The starting design was a 116-residue nanobody directed at an ATP-binding cassette domain-containing protein from Enterobacterales.

Target sequence: LGMVFQNFNLFPHMTVLANCTFALKLALRMAGAQAEAVARDYLQKVNVLDQAEKYPGELSGGQQQRVAIARALCLQ

Starting nanobody: QVQLVESGGGLVQPRGSLRLSCAASGFTLGNYAMSWYRQAPGKEREMVSTITSSGGYTNYSDSVKGRFTISRDNAKNTVYLHMNSLKPEDTAVYYCNAIGGRNGPWGQGTQVTVSS

In silico complex, binder last:
């Protein structure tokens, strides 16, 4: 189940933060407050936390790649 | 050896205050988001508050919002829970732990008792 999120492009209708927390809630059944804390930690590690409330269409391609990496790392 | 030690609990009157501490040894707390939990007799352990690894984001359960404050001092490898305006309903054993893929062992917890 976790591998499915690693292979998909970002959901364009969800914010950067929501892309990560949705995966944590669905795949790991993590509570919302805890999912948000974990997602923020990984977004910080890839240097895109300041974009957390933006949508993928507002990001550069490199930023989108970093968000996808953060999402995949959340599920490790 | 990985260990979490909670302290600072005690008996307090309603509307009193306490500060709980959670000290880690054997691992670096600064690498983890952390939560405080509590467990009253006969109830399941419930999340009370959560803080990111750097401390930049905090969250609280509805029952404690506005009364409790979570903080951390990563240099001291410690997380805190400041509890104000305590109610008898806050009586429980309080625990801290990391959240994410690798939770460490639970500590013994620290008892908070708010007299009615």
């Amino acid at each position: 189940l976790g591998m499915v999120f690693q292979n998909f492009n970002l959901f364009p209708h969800m914010t950067v933060l929501a892309n990560c927390t949705f995966a944590l809630k669905l795949a790991l059944r993590m509570a919302g407050a805890q999912a948000e804390a974990v997602a923020r930690d990984y977004l910080q590690k890839v240097n895109v936390l300041d974009q957390a409330e933006k949508y993928p269409g507002e990001l550069s391609g490199g930023q989108q790649q970093r968000v996808a990496i953060a999402r995949a790392l959340c599920l490790q | 050896q990985v260990q979490l030690v909670e302290s600072g609990g005690g008996l307090v009157q309603p509307r009193g205050s306490l500060r709980l501490s959670c000290a880690a040894s054997g691992f670096t707390l600064g690498n983890y988001a952390m939560s405080w939990y509590r467990q009253a007799p006969g109830k399941e352990r419930e999340m009370v508050s959560t803080i990111t690894s750097s401390g930049g984001y905090t969250n609280y359960s509805d029952s404690v919002k506005g009364r409790f404050t979570i903080s951390r001092d990563n240099a001291k490898n410690t997380v805190y829970l400041h509890m104000n305006s305590l109610k008898p309903e806050d009586t429980a054993v309080y625990y801290c732990n990391a959240i994410g893929g690798r939770n460490g062992p639970w500590g013994q917890g620290t008892q908070v008792t708010v007299s009615s």

Residues are numbered sequentially along each chain, without an antibody numbering scheme. Every structure and outcome described here came from modelling, and none was checked by experiment.

The nanobody lay along one target helix. Its S35 (CDR1) and Y37 (framework) hydrogen-bonded to target Q34, while its S53 (CDR2) and the backbone of its A33 (CDR1) bonded to target D41. In CDR2, T52 rested against target A37 and D41, Y57 against target E36 and R40, and N59 against target A33. I99 in CDR3 covered target Q34 and V38. This design was the first baseline, and each variant was built from and compared with the best design up to that point.

The first swap, S53Y, replaced the CDR2 serine that held target D41 through both backbone and side chain. Predicted binding was greatly reduced, and the swap was discarded. The model found no reliable placement for the binder, perhaps because a ring could not fit where the loop ran so close to the helix.

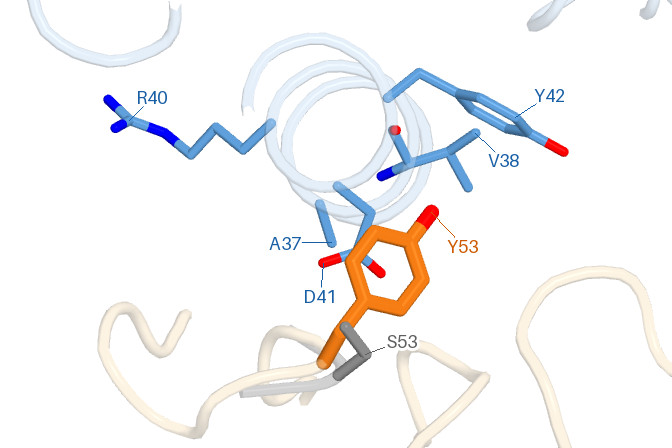
S53Y overlaid on the baseline pose near target A37, R40 and D41, with the old side chain gray, the new one orange and target residues blue. Throughout, dashed lines are the polar contacts of just the one model drawn; a bond that most other predictions lack is treated as absent in the text.

Next came I99V and G100Y in CDR3, where the isoleucine had covered target Q34 and V38 and the glycine had only grazed target M30 and V38. The pair was predicted to be beneficial and entered the baseline. V99 kept the isoleucine's contacts. Y100 lay against target L28, M30 and V38 and hydrogen-bonded to the backbone of target C74 and Q76. Tyrosine plausibly suited this nonpolar patch with a polar edge, although neither swap was tried alone.

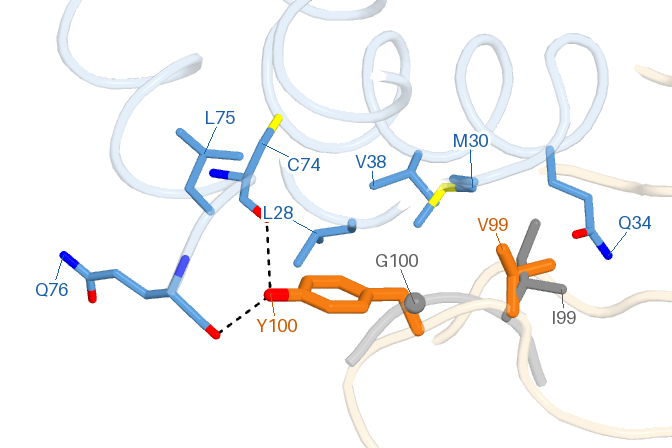
G100Y and I99V among target L28, M30, Q34, V38, C74 and Q76.

Y57W enlarged the CDR2 ring that had touched target E36 and R40 and hydrogen-bonded to the former. The variant outperformed the baseline in silico and replaced it. The hydrogen bond disappeared, as did the contact of binder T52 with target D41, but W57 spread across target A33, E36, A37 and R40. Covering the small alanines with a broad ring was apparently worth more than an exposed polar bond.

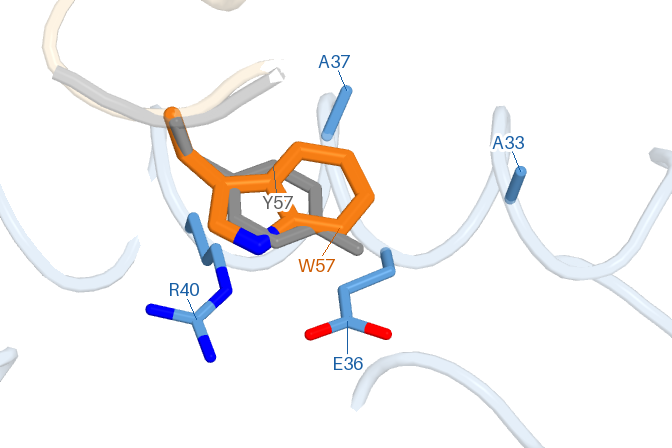
Y57W beside target A33, E36, A37 and R40.

T52N and V99A altered the threonine over target A37 and the valine over target Q34 and V38. Predicted binding was weaker, and neither was kept. N52 gained a hydrogen bond to target D41, and binder N97 gained one to target Q34. However, A99 no longer reached target V38, and binder W57 lost target A33. The added polar bonds may not have repaid the lost nonpolar contact.

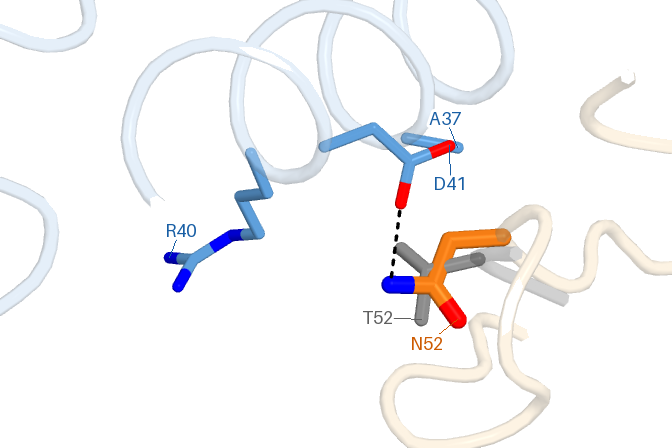
T52N beside target A37, R40 and D41.

V99A was then paired with S53G, which removed the hydroxyl bonded to target D41. This combination was predicted to be deleterious and was set aside. G53 preserved the backbone bond, but A99 again fell short of target V38, and binder Y100 lost target L28 and M30. The recurrence cast suspicion on the shortened side chain at 99, without isolating it.

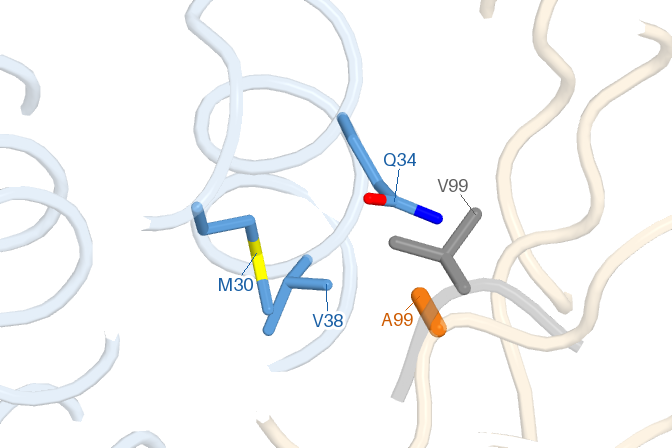
V99A near target M30, Q34 and V38.

Another variant combined S53G, again at the serine bonded to target D41, with L29F in CDR1 and G101Y in CDR3, where neither old residue had a persistent target contact. Predicted binding was improved, and all three were carried forward. F29 and Y101 made no lasting contact either, and G53 kept its backbone bond. Elsewhere in the binder, A33 met target A37, T52 regained target D41, and R102 bonded to the backbone of target L28, while Y100 lost its bond to target Q76. The loops may have settled differently, but no single swap could be credited.

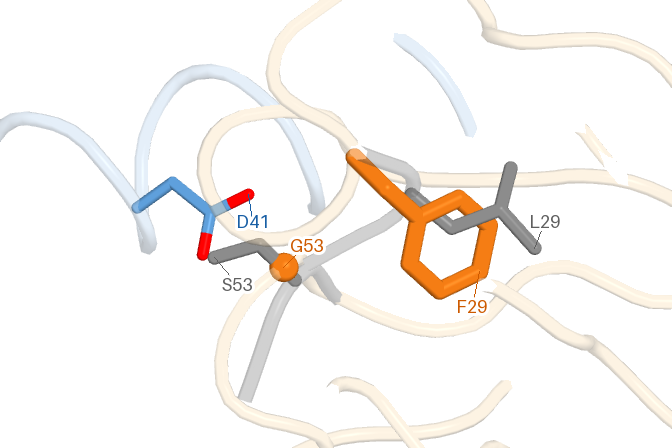
S53G and L29F, shown with target D41.

S35K put a long, charged side chain in place of the serine bonded to target Q34. The variant underperformed severely in silico, so serine stayed. No dependable complex emerged, suggesting that lysine was too large, or too costly to bury, in this part of the interface.

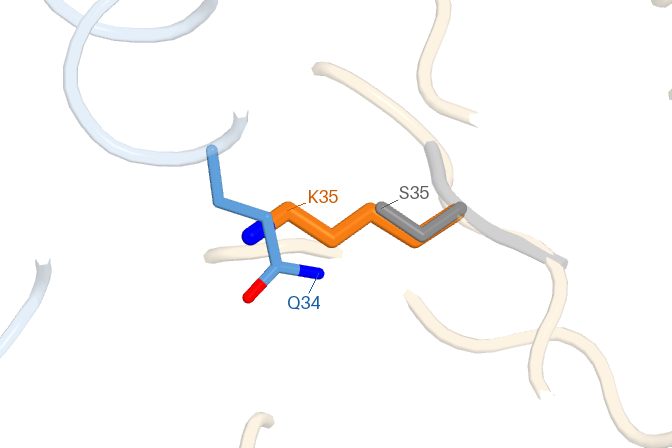
S35K overlaid on the baseline pose beside target Q34.

N31T changed a CDR1 residue that brushed target D41 and K45, and T50V changed a CDR2 residue resting against target Q34. Together they gave stronger predicted binding and formed the new baseline. T31 remained peripheral, whereas V50 touched both A33 and Q34 of the target. Valine has threonine's shape with a methyl for the hydroxyl, so a better nonpolar fit was a likely, though unisolated, explanation.

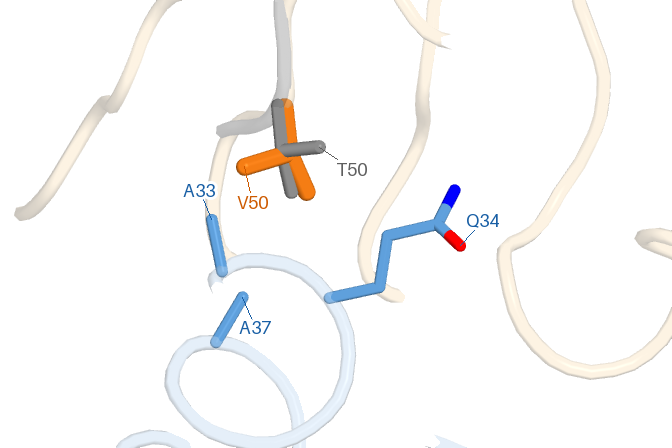
T50V beside target A33, Q34 and A37.

V50A trimmed that valine over target A33 and Q34, while R102M replaced the CDR3 arginine that lay along target M30 and bonded to the backbone of target L28. Predicted binding fell sharply, and both were rejected. The binder could not be placed with any certainty. Lost bulk at 50, a lost hydrogen-bond donor at 102, or both could have been responsible.

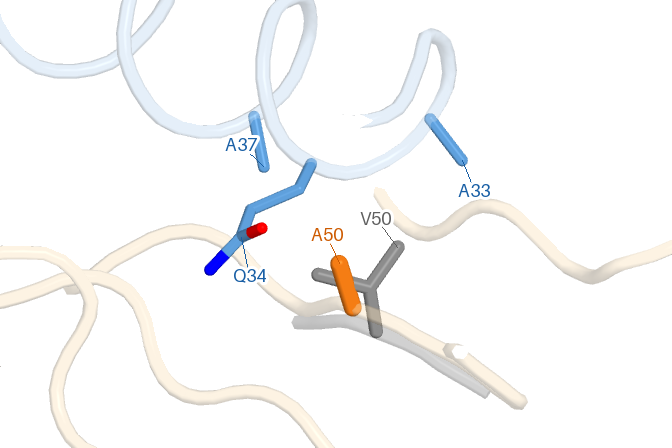
V50A beside target A33, Q34 and A37.

V50Y, G53H and Y100I were made together. The old residues had, respectively, covered target A33 and Q34, bonded to target D41, and joined target M30 and V38 to a bond with the C74 backbone. The set was predicted to be strongly deleterious and was dropped. The binder moved, with Y50 bonding to target E36 and H53 to target D41 and Q44, while I100 made only glancing contact. Binder S35 and Y37 both let go of target Q34. The new bonds seemed a poor exchange for the original seating.

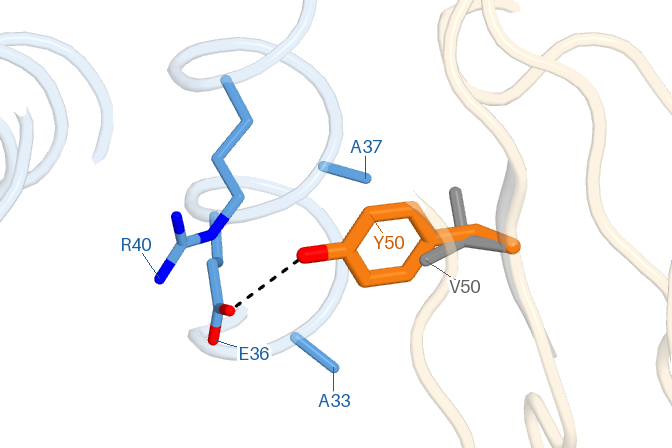
V50Y near target A33, E36, A37 and R40, with the previous binder overlaid on the variant's pose.

Binder A33R, S35N and Y100R changed the alanine against target A37, the serine bonded to target Q34, and the tyrosine over target M30 and V38. Predicted binding was far weaker, leaving the baseline in place. The model settled on no trustworthy arrangement. Crowding at 33 and 35 and a charge on the nonpolar patch were all plausible causes.

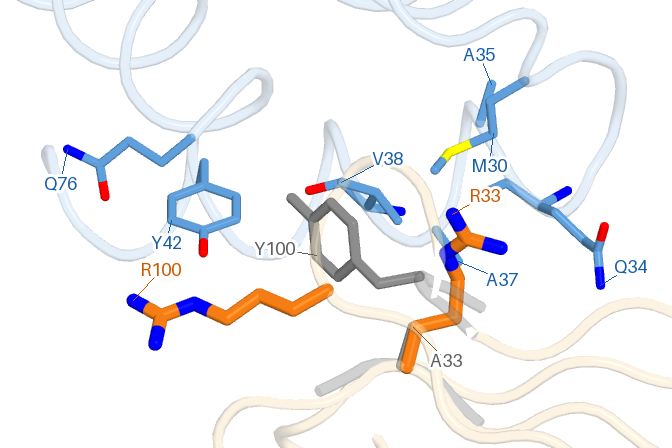
Binder Y100R and A33R overlaid on the baseline pose near target M30, Q34, A37 and V38.

S35H enlarged the serine at target Q34, and W57A removed the ring spanning target A33, E36, A37 and R40. This variant underperformed by a wide margin in silico and went no further. Its placement was again uncertain, as might follow from crowding one site while emptying another.

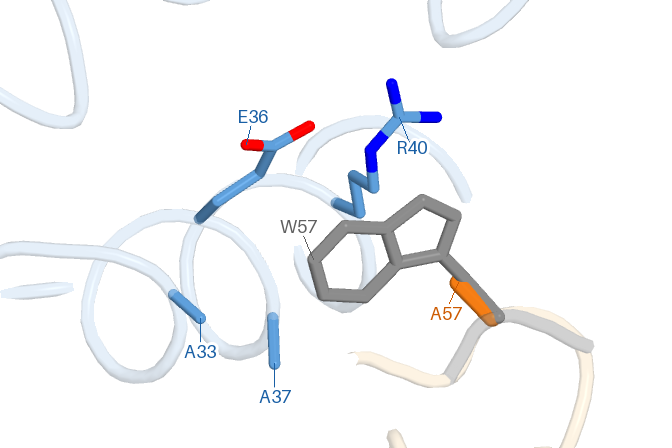
W57A overlaid on the baseline pose beside target A33, E36, A37 and R40.

Binder A33Y, tried alone, replaced the methyl facing target A37. Predicted binding was much reduced, and alanine was retained. Y33 reached target R40, D41 and Q44, but the binder was displaced, breaking the bonds from its G53 to target D41 and from its S54 to target Q44. The ring probably acted as a wedge where only a small residue fitted.

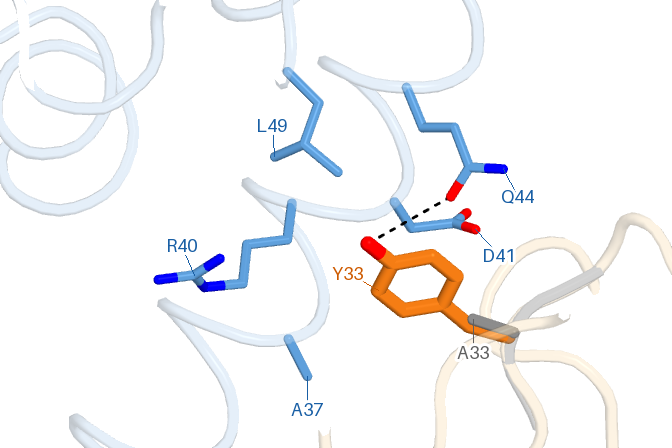
Binder A33Y near target A37, R40, D41 and Q44, with the previous binder overlaid on the variant's pose.

R102L exchanged the arginine that touched target M30 and bonded to the target L28 backbone. The swap was predicted to be deleterious and was not adopted. L102 only skimmed target L28 and Q34, and binder W57 lost target A33. Leucine presumably lacked both the reach and the donor groups that this target loop and its adjoining backbone accommodated.

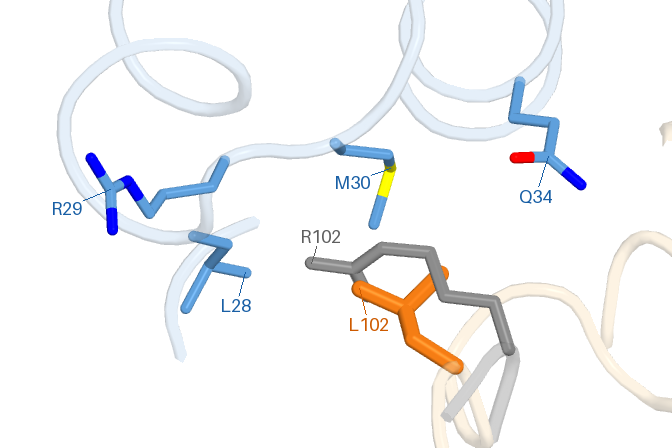
R102L near target L28, R29, M30 and Q34.

Y32L altered a CDR1 residue in slight contact with target D41. Predicted binding was essentially unchanged, and the baseline kept its tyrosine. Leucine was equally marginal at the interface, suggesting that the ring contributed little to recognition.

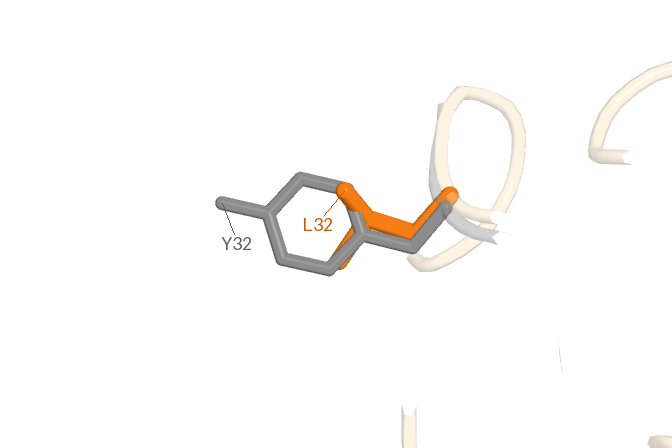
Y32L, with no target residue close enough to be drawn.

S35G and R102G removed the side chains bonded to target Q34 and to the target L28 backbone. The variant underperformed in silico, and both swaps were abandoned. Neither glycine held the target, and a new contact between binder framework M47 and target A33 apparently did not compensate.

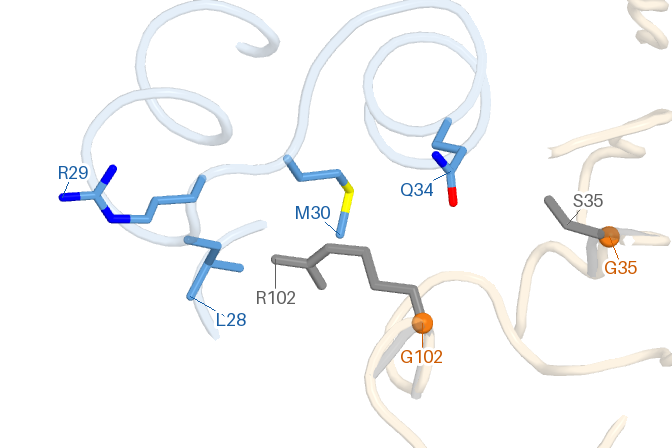
R102G and S35G, shown with target L28, R29, M30 and Q34.

S35G was also combined with R102K, altering the same partners of target Q34 and L28 while keeping the positive charge. Predicted binding was far weaker, so the baseline stood. G35 had no stable contact, K102 only brushed target Q34, and binder V50 lost that residue. Charge alone evidently did not replace arginine's hydrogen-bonding group, though the contacts did not clearly explain why lysine fared worse than glycine.

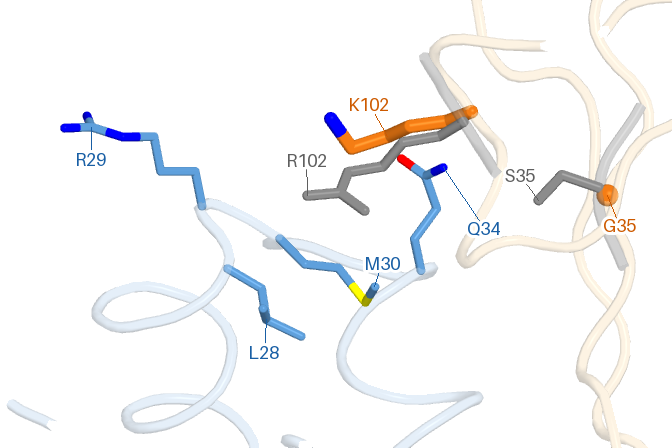
R102K and S35G, shown with target L28, R29, M30 and Q34.

T52S removed a methyl from the residue resting against target A37 and D41. It was predicted to be neutral and was not carried forward. S52 touched both more lightly, implying that this packing mattered little.

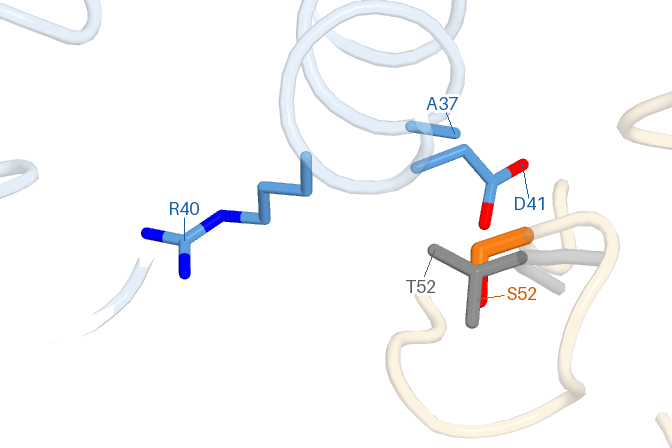
T52S beside target A37, R40 and D41.

V50T restored a hydroxyl over target A33 and Q34, and Y100L replaced the tyrosine that covered target M30 and V38 and bonded to the C74 backbone. Predicted binding was reduced, and neither was retained. T50 lost target A33, while L100 made only faint contact and no hydrogen bond. Both changes may have contributed.

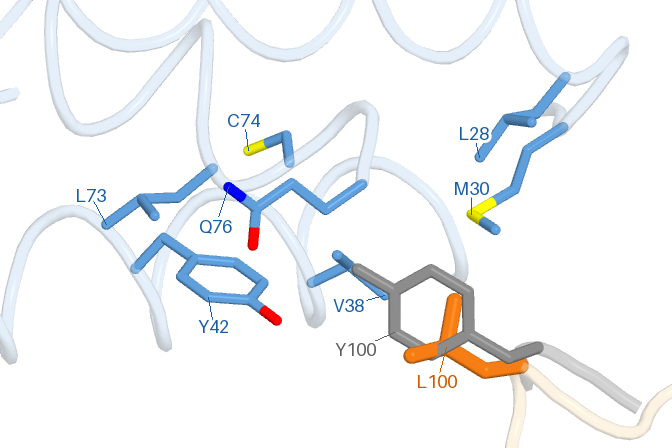
Y100L among target L28, M30, V38, Y42, L73 and C74.

The best design overall was therefore the baseline carrying L29F, N31T, T50V, S53G, Y57W, I99V, G100Y and G101Y. Its interface was modelled with confidence, and its predicted binding was far stronger than that of the start.

Final nanobody: QVQLVESGGGLVQPRGSLRLSCAASGFTFGTYAMSWYRQAPGKEREMVSVITGSGGWTNYSDSVKGRFTISRDNAKNTVYLHMNSLKPEDTAVYYCNAVYYRNGPWGQGTQVTVSS

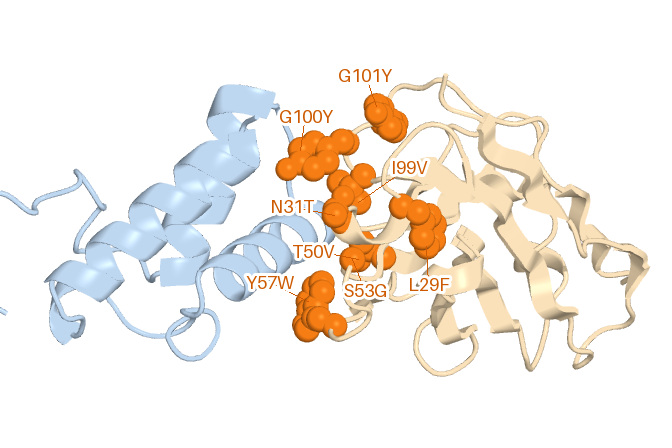
The final complex, with the target pale blue, the binder pale orange and side chains that differ from the start shown as orange spheres.

The predictions favored a binder that sat close against the target helix. That meant small residues at binder positions 33, 35 and 53: alanine facing target A37, serine joining binder Y37 in bonding to target Q34, and glycine presenting its backbone to target D41. Around them, the favored designs had tryptophan at 57 over target A33, E36, A37 and R40, valine at 50 over target A33 and Q34, and valine at 99 reaching target V38. In CDR3, tyrosine at 100 and arginine at 102 each combined contact with target M30 and a hydrogen bond to target backbone.

Binder positions 32 and 52 tolerated the modest changes tried singly. The predictions disfavored bulky residues at 33, 35 and 53, and every variant that shortened 57 or 99 to alanine or replaced Y100 or R102, although many of those swaps were tried only in combination. Extra hydrogen bonds brought no predicted gain when they came at the expense of packing or of the original pose.